# Mutating a minibinder against an Asticcacaulis protein

The target is the IgGFc-binding protein N-terminal domain-containing protein from Asticcacaulis sp. AC466, possibly a single domain of it.

Target sequence: MLSTDDKAHTYIGIPVSRSPYVLEDGAILIFPGETLAFKFNIDNGTLGKPEFIMAFAPQMPARVDINGKLSDNPLDANLPPLPTKDGNVDMSALPANSIILSYGEASEHKTGMMLSSDSTLTRAIKFEDTMYVVHPGKSGYTEFHTSTCPVRAGRGVFETWPHPIGPMILTNLRFVPDKETVCK

Starting binder sequence: EELTKEEVNRVQDLLQYLADNGELDEPFIKAFKEIEFSKNSKKTKRRQLKKLERMIFAYLYEKKKKK

The two are predicted to dock like this:
């Protein structure tokens, strides 16, 4: 259902990148409640820019309301489920040469967030994260910048933050040595 | 049915923030008003507002990079 918005006239003239998921310099924009897949071409041993290929049904809520119920995902109601086997993500059923990102409210924190990354790439990667924290009663946001832990080839990793965070922008996605241990 | 106050206020707060910093672009205001005052269902308006929010953040990121 991507007509590039069949109501495109609502967005004509808005100066944004080619895709609402991959920004001009290859940065990934992800909102709470999304589970998104991006594939990569590898150019001369270097990880190329990501290409958005699909969304899966949300793995985490955008927000748990005051009664503990999951909030709706207003973007898409009929997304395919993330493949699972024996209660875990089925890595063999995920797209090749890709990273699958799941972002939302962490179940252990009323105001905490989790980013889960599952990689089908053959080498370890890292990226930097700009988090947009929205404060009740303020008209703006606060940016926090961090570097993520490496995502190992064929593996998943998750990270959590104890803050109420809006969207994230992931930048500088790149291969790192397979033994890289620095999360900073 | 109408959008919740929380849903509308969040996008209005972002637009106000852009205006306060001299960064507001007229198409964002126009897009917001078209969504708010359209005859579309609440579900459709939510989807459109989320897309607009996404475009605002993309704009902010790309503008900041050019500085």
């Amino acid at each position: 259902m991507l007509s590039t918005d069949d109501k495109a006239h609502t967005y004509i003239g808005i100066p944004v990148s080619r895709s609402p998921y991959v920004l001009e310099d290859g940065a990934i924009l992800i909102f709470p409640g999304e589970t998104l897949a991006f594939k990569f071409n590898i150019d001369n041993g270097t990880l190329g820019k990501p290409e958005f290929i699909m969304a899966f049904a949300p793995q985490m809520p955008a927000r748990v309301d005051i009664n503990g119920k999951l909030s709706d995902n207003p973007l898409d109601a009929n997304l395919p489920p993330l493949p699972t086997k024996d209660g875990n993500v089925d890595m063999s059923a995920l797209p090749a040469n890709s990273i699958i990102l799941s972002y939302g409210e962490a179940s252990e924190h009323k105001t905490g967030m989790m980013l889960s990354s599952d990689s089908t790439l053959t080498r370890a990667i890292k990226f930097e994260d700009t988090m947009y924290v929205v404060h009740p009663g303020k008209s703006g946001y606060t940016e926090f910048h961090t570097s993520t832990c490496p995502v190992r080839a064929g593996r998943g990793v998750f990270e959590t933050w104890p803050h109420p965070i809006g969207p994230m922008i992931l930048t500088n996605l790149r291969f790192v040595p397979d033994k890289e241990t620095v999360c900073k | 049915e109408e959008l919740t106050k929380e849903e509308v206020n969040r996008v209005q707060d972002l637009l106000q923030y852009l205006a306060d910093n001299g960064e507001l672009d007229e198409p964002f205001i126009k897009a917001f008003k078209e969504i708010e005052f359209s005859k579309n269902s609440k579900k459709t308006k939510r989807r459109q507002l989320k897309k607009l929010e996404r475009m605002i953040f993309a704009y902010l990121y790309e503008k900041k990079k050019k500085k």

Every structure and binding effect described here is a computational prediction, not a measurement.

## Trial 1: P27K+E62R

Does P27K+E62R represent an improvement in predicted binding? No, binding is neither better nor worse. In the binder's third helix, Glu62 sits near the like-charged target Glu24, yet also hydrogen-bonds to its backbone. Arg62 trades that bond and a contact with target Ser17 for a salt bridge to Glu24, so gains and losses may cancel. In the second helix, Lys27 touches target Ile14 as the proline does, though the binder settles differently.

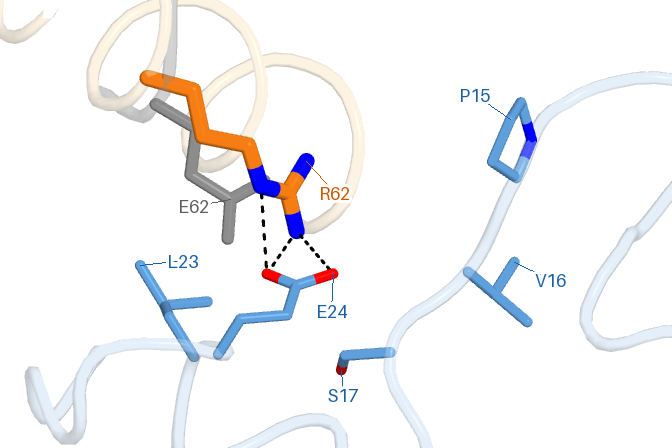
E62R near target Ser17 and Glu24, with the old side chain gray, the new one orange and target residues blue. Each close-up shows one of several predicted models, with close polar atoms joined by dashes; the text follows the consensus of the predictions, so the two can differ.

## Trial 2: P27Y

Is P27Y predicted to be the better binder here? No, it is comparable. The tyrosine leans on target Ile12 instead of Ile14, and as the binder moves, its Phe28 leaves Ile14 and its Lys50 leaves target Leu75. An aromatic ring suits isoleucine neighbours, but here it seems only to rearrange contacts.

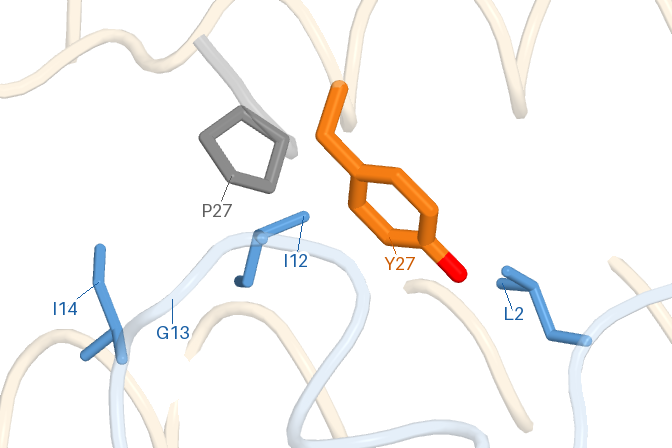
P27Y beside target Ile12 and Ile14.

## Trial 3: R54F

After R54F, is the binder expected to bind more or less avidly? Less avidly, it seems. Arg54, in the third helix, hydrogen-bonds to the backbone of target Pro20 and Leu29, forms a salt bridge with Glu34, and lies against Pro20, Tyr21 and Phe31. Phenylalanine offers bulk but neither charge nor side-chain hydrogen bonds, which probably explains why the variant cannot be placed reliably.

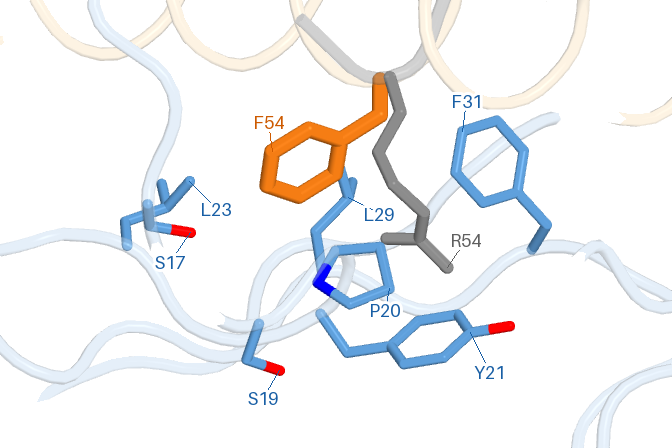
R54F among target Pro20, Tyr21, Leu29 and Phe31.

## Trial 4: A58L

Does A58L affect how the binder is predicted to bind? It seems to: binding weakens. Ala58, a turn beyond Arg54, just grazes target Leu23 and Leu29. Leucine would match their greasy character, but no dependable complex emerges. The likely reason is that the gap has no room for a larger side chain.

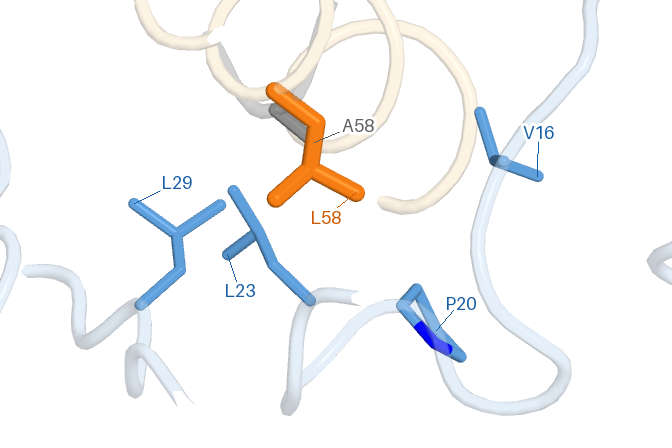
A58L facing target Leu23 and Leu29.

## Trial 5: K43F+R54L

Is K43F+R54L predicted to bind worse than the running best? Yes, far worse, and its position on the target becomes uncertain. Binder Lys43 only brushes target Pro74 and Ala77, whereas leucine at 54 gives up the arginine's hydrogen bonds and salt bridge. Trial 3 makes position 54 the main suspect, although K43F may add to the damage.

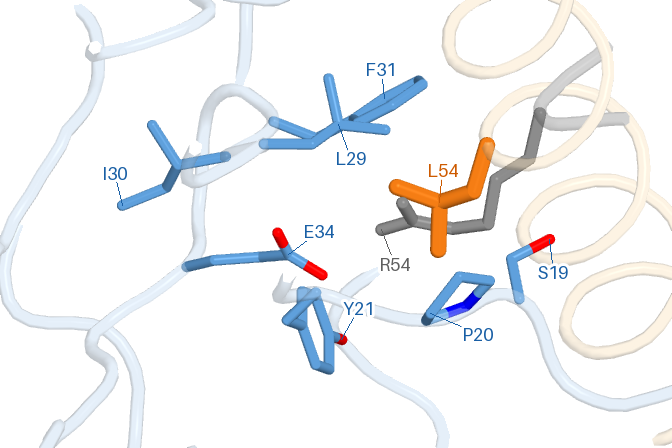
R54L near target Pro20, Leu29, Phe31 and Glu34.

## Trial 6: Y61L

Does Y61L improve predicted binding? No, it stays about level. Tyr61, late in the third helix, covers target Leu23, Ala27, Ile169 and Thr171 and hydrogen-bonds to Asp25. In a shifted complex, leucine keeps Leu23 and reaches target Tyr132, while binder Asp13 leaves target Ser139. A hydrophobic side chain apparently suffices, even without the hydroxyl.

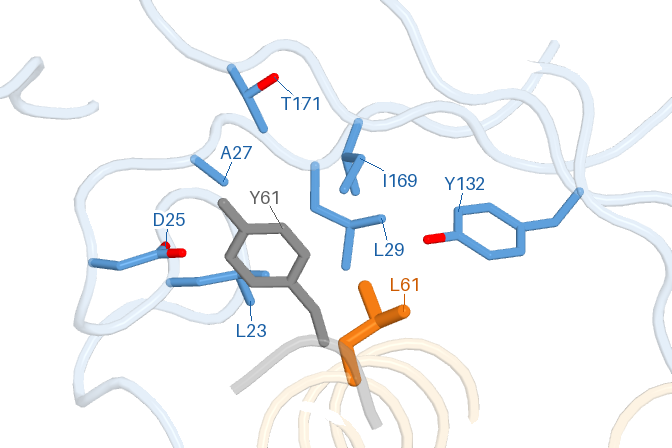
Y61L with target Leu23, Asp25, Tyr132 and Ile169.

## Trial 7: L52V+Y59F

Is L52V+Y59F predicted to be the better binder? No, the two are comparable. In the third helix, Leu52 skims target Tyr11 and Ile14, and Tyr59 skims Pro15 and Val16. Neither replacement holds a lasting contact, and binder Arg46 lets go of target Pro74. These marginal contacts seem to contribute little.

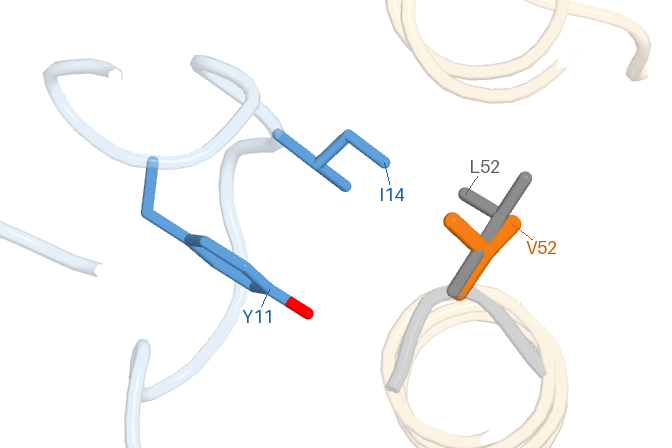
L52V beside target Tyr11 and Ile14.

## Trial 8: K51Q+F57E

After K51Q+F57E, should we expect more or less avid binding? Much less avid, with no trustworthy arrangement of the complex. Binder Lys51 pairs with target Asp5 and rests on Tyr11, and glutamine cannot keep that salt bridge. Binder Phe57 nestles among target Leu29, Phe31, Tyr132, Tyr141 and Pro167, where glutamate would put a charge in oily surroundings. Either could hurt, and this trial cannot separate them.

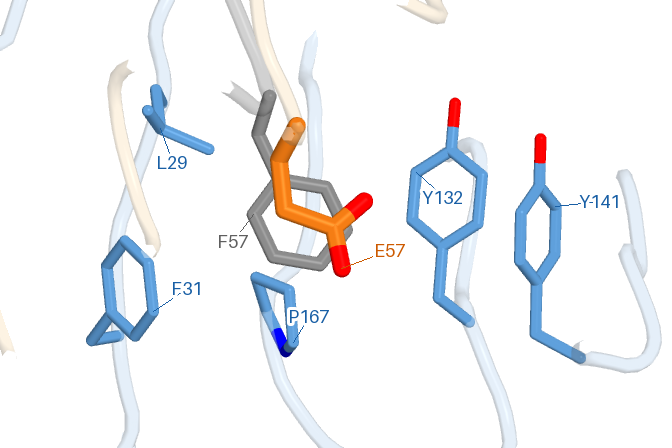
F57E among target Leu29, Phe31, Tyr132, Tyr141 and Pro167.

## Trial 9: D13N+K50A

Does D13N+K50A affect predicted binding? It seems to: binding improves. In the first helix, Asn13 sheds the aspartate's charge and loosens its contact with target Ser139. In the third, Lys50 lies against target Phe31 and Leu75, while Ala50 meets Pro74 instead. Trimming the lysine may let the binder settle into its new position, but neither mutation can be credited alone. This variant becomes the running best.

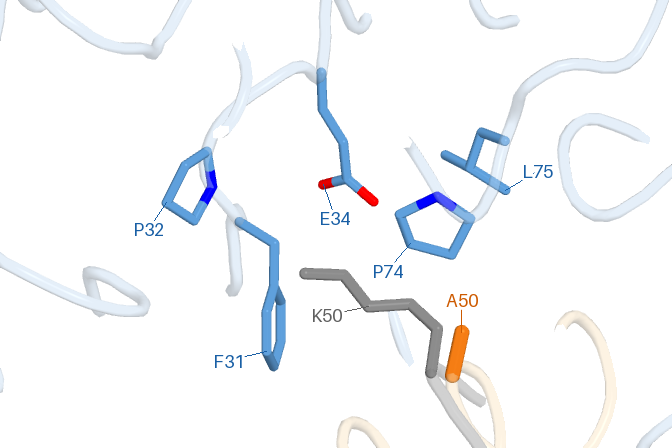
K50A near target Phe31, Pro74 and Leu75.

## Trial 10: E23F+L24G+P27S+A50S

Is E23F+L24G+P27S+A50S predicted to bind worse than the running best? No, they are comparable. Binder loop positions 23 and 24 make no persistent target contact before or after. Ser27 sits more firmly against target Ile14, while Ser50 eases away from Pro74. The binder shifts, bringing its Asn13 against target Ser139 and its Tyr17 to target Tyr132 and Glu143, yet these added contacts bring no net benefit.

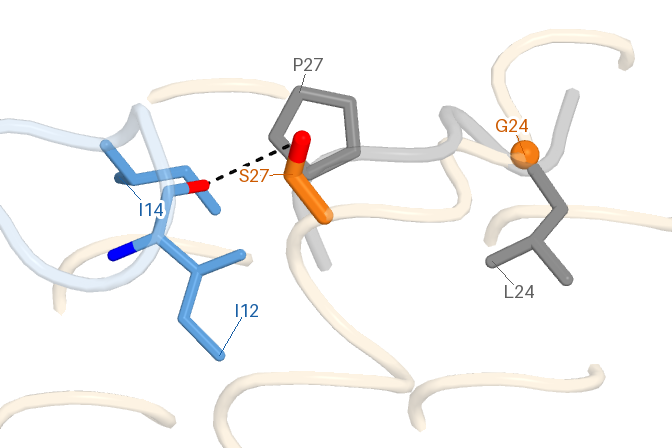
P27S and L24G, with target Ile12 and Ile14.

## Trial 11: K5P+L14A+P27K+E62R

Does K5P+L14A+P27K+E62R represent an improvement in predicted binding? Yes, it does. In the first helix, position 5 stays clear of the target and Ala14, like the leucine, only grazes target Tyr141. Lys27 meets target Ile12, and Arg62 keeps contact with Glu24, removing the like-charge pairing but losing the backbone hydrogen bond.

As the binder repositions, its Asn13 comes against target Gly140 and Tyr141 and hydrogen-bonds to the Gly140 backbone. P27K+E62R made no difference in trial 1, so the gain may come from the first-helix mutations or from the combination. All four carry forward.

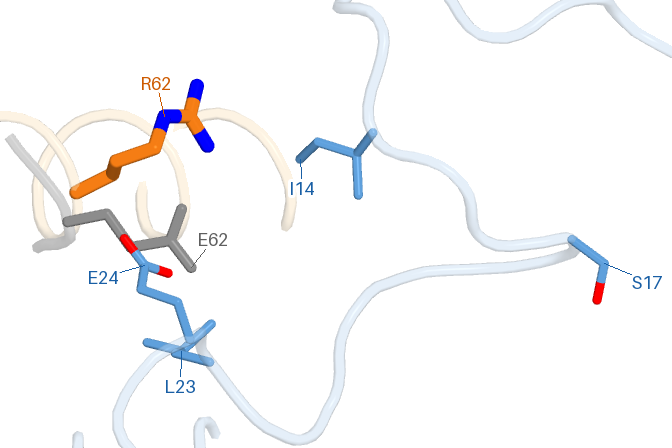
E62R near target Ser17, Leu23 and Glu24.

## Trial 12: R46Y+R47D+R54A+Y61F

Is R46Y+R47D+R54A+Y61F predicted to be the better binder? No, it is far worse, and cannot be positioned with confidence. Binder Arg46 and Arg47 only brush the target around Pro74. Phe61 lacks the hydroxyl that bonds to target Asp25, but so did the tolerated Leu61. Ala54 removes the arginine's whole polar network, the likeliest cause given trials 3 and 5, though the others may contribute.

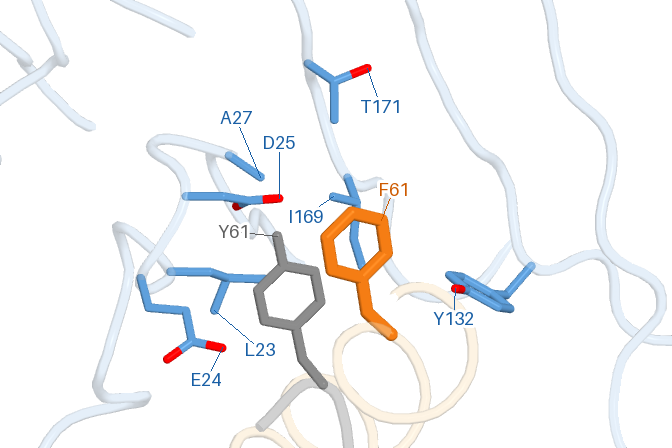
Y61F among target Leu23, Asp25, Ala27 and Ile169.

## Trial 13: M55Q

After M55Q, is the binder expected to bind more or less avidly? Less avidly, it seems. Met55, in the third helix, rests against target Ile14, while glutamine makes only glancing contact with His9 and Val16. Binder Arg54 also loses its hydrogen bond to the target's Pro20 backbone. A polar amide probably fits this hydrophobic patch poorly and unsettles the neighbouring arginine.

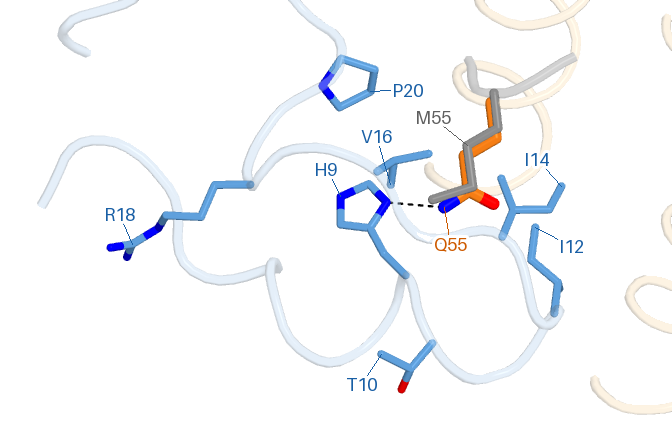
M55Q near target His9, Ile14, Val16 and Pro20.

## Trial 14: A14P

Does A14P affect predicted binding? It seems to: binding weakens. Both residues just skim target Tyr141, but the adjacent binder Asn13 no longer nestles against target Gly140. Proline cannot donate a backbone hydrogen bond, so it may distort the first helix where it meets the target.

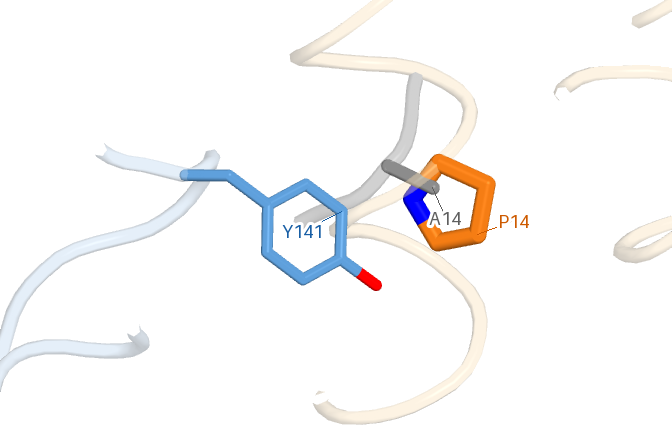
A14P beside target Tyr141.

## Trial 15: E2K+R10N+K51R+M55A

Is E2K+R10N+K51R+M55A predicted to bind worse than the running best? No, about the same. Binder position 2 stays off the target, and position 10 touches it only lightly either way. Arg51 keeps a positive charge and lies on target Tyr11 instead of Arg18, while Ala55 retains faint contact with Ile14.

Binder Gln48 gains a backbone hydrogen bond with Tyr11, and binder Asn13 loosens against target Gly140. A small nonpolar residue at 55 thus seems tolerable, although the other mutations may compensate.

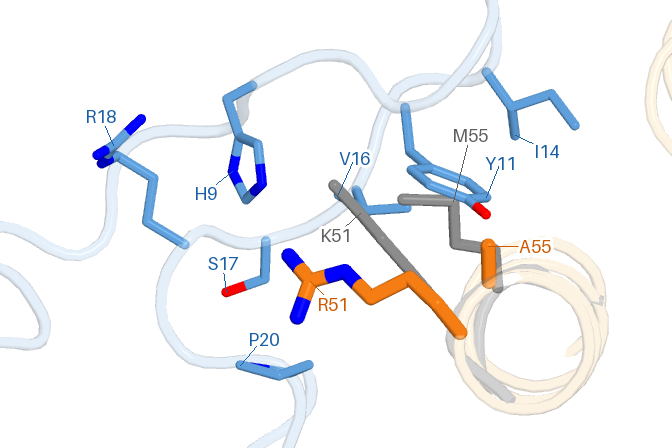
K51R and M55A near target Tyr11, Ile14, Val16 and Arg18.

## Trial 16: Q48E

Does Q48E represent an improvement in predicted binding? Yes, an improvement. Gln48, in the third helix, brushes target Tyr11, and the glutamate has no consistent target partner. Elsewhere, binder Tyr59 gains contact with target Ile14, while binder Tyr61 sits less closely against Asp25. These contacts do not clearly explain the gain. Q48E joins the running best.

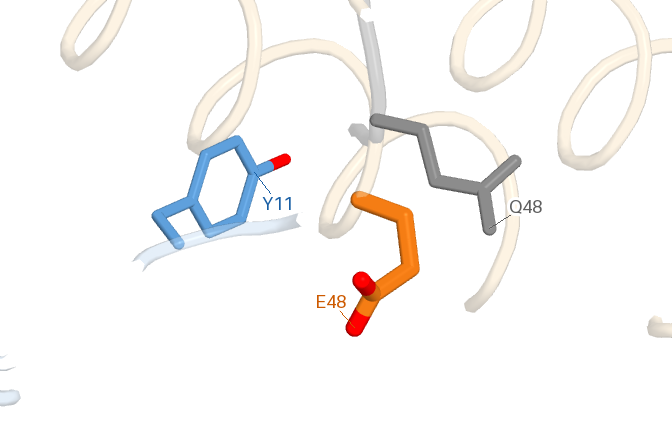
Q48E beside target Tyr11.

## Trial 17: D20E

Is D20E predicted to be the better binder here? No, it is worse. Both acids, in the first helix, only graze target Ser139 and Gly140. Binder Asn9 loses its hydrogen bond to the target's Ile66 backbone, and binder Phe28 and Tyr59 leave target Ile12 and Ile14, respectively. Binder Tyr61 gains contact with target Asp25 and Thr171, apparently not enough to compensate. The local contacts do not show why a slightly longer acid matters.

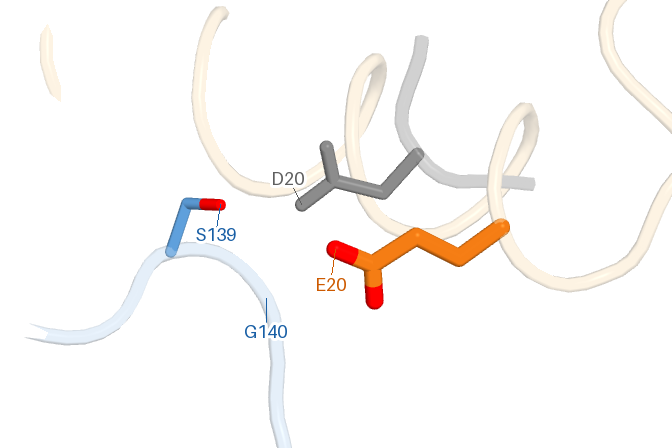
D20E near target Ser139 and Gly140.

## Trial 18: E7K

After E7K, should we expect more or less avid binding? Less avid, it seems. Binder Glu7 lies near the like-charged target Asp72, but lysine forms no salt bridge there, nor any stable target contact. The binder moves: its Asn9 and Asn13 lose target Ile66, and its Arg10 loses Ser71. Those first-helix losses probably outweigh any relief of repulsion and the closer contact between binder Tyr61 and target Asp25.

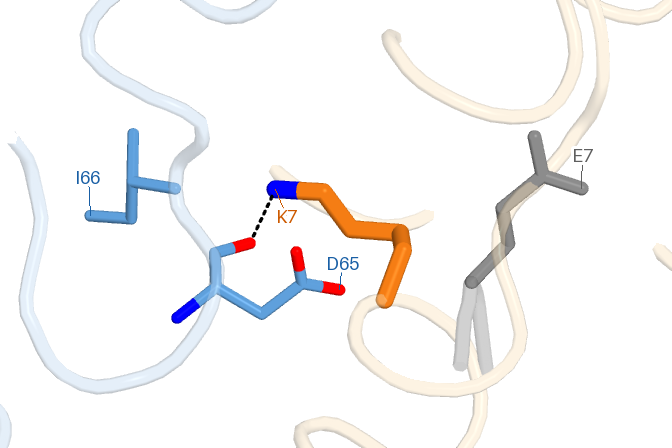
E7K near target Asp65 and Ile66, with the old binder laid onto the new pose.

## What this target wants from a binder

The best design overall comes from trial 16 and carries K5P+D13N+L14A+P27K+Q48E+K50A+E62R. It is predicted to bind far better than the starting binder, with a confidently modelled interface.

Final binder sequence: EELTPEEVNRVQNALQYLADNGELDEKFIKAFKEIEFSKNSKKTKRRELAKLERMIFAYLYRKKKKK

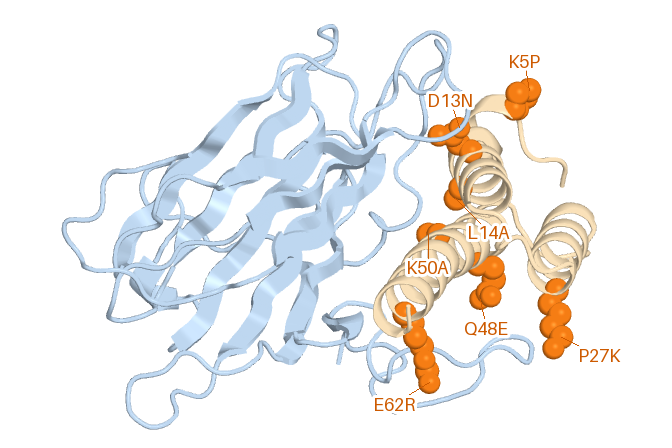
The final complex, with the target pale blue, the binder pale orange and side chains that differ from the start as orange spheres.

The predictions favor an interface built on the binder's third helix. Arg54 has the strongest support, joining the target's Pro20 and Leu29 backbone to a salt bridge with Glu34. Nearby, they favor aromatic Phe57 in the patch around target Phe31 and Tyr141, though it was never changed alone. Position 58 does best small, 55 nonpolar, and 61 hydrophobic, as tyrosine or leucine. In the final model, binder Lys51, Arg62, Lys64 and Lys65 pair with target Asp5, Glu24, Glu143 and Asp25, respectively, though none is shown to be essential.

The favored first helix supplies polar contacts: Asn9 to target Ile66 and Ser71, Asn13 to Gly140 and Tyr141, and Tyr17 to Glu143. The second helix covers target Ile12 and Ile14, with considerable freedom at position 27. The predictions also favor a small residue at 50, tested only in combination, and glutamate at 48.

They disfavor replacing Arg54 with nonpolar residues, leucine at 58, glutamine at 55, proline at 14, glutamate at 20 and the K51Q+F57E pair. They also caution against reversing a charge merely because it sits near a like one, as E7K shows.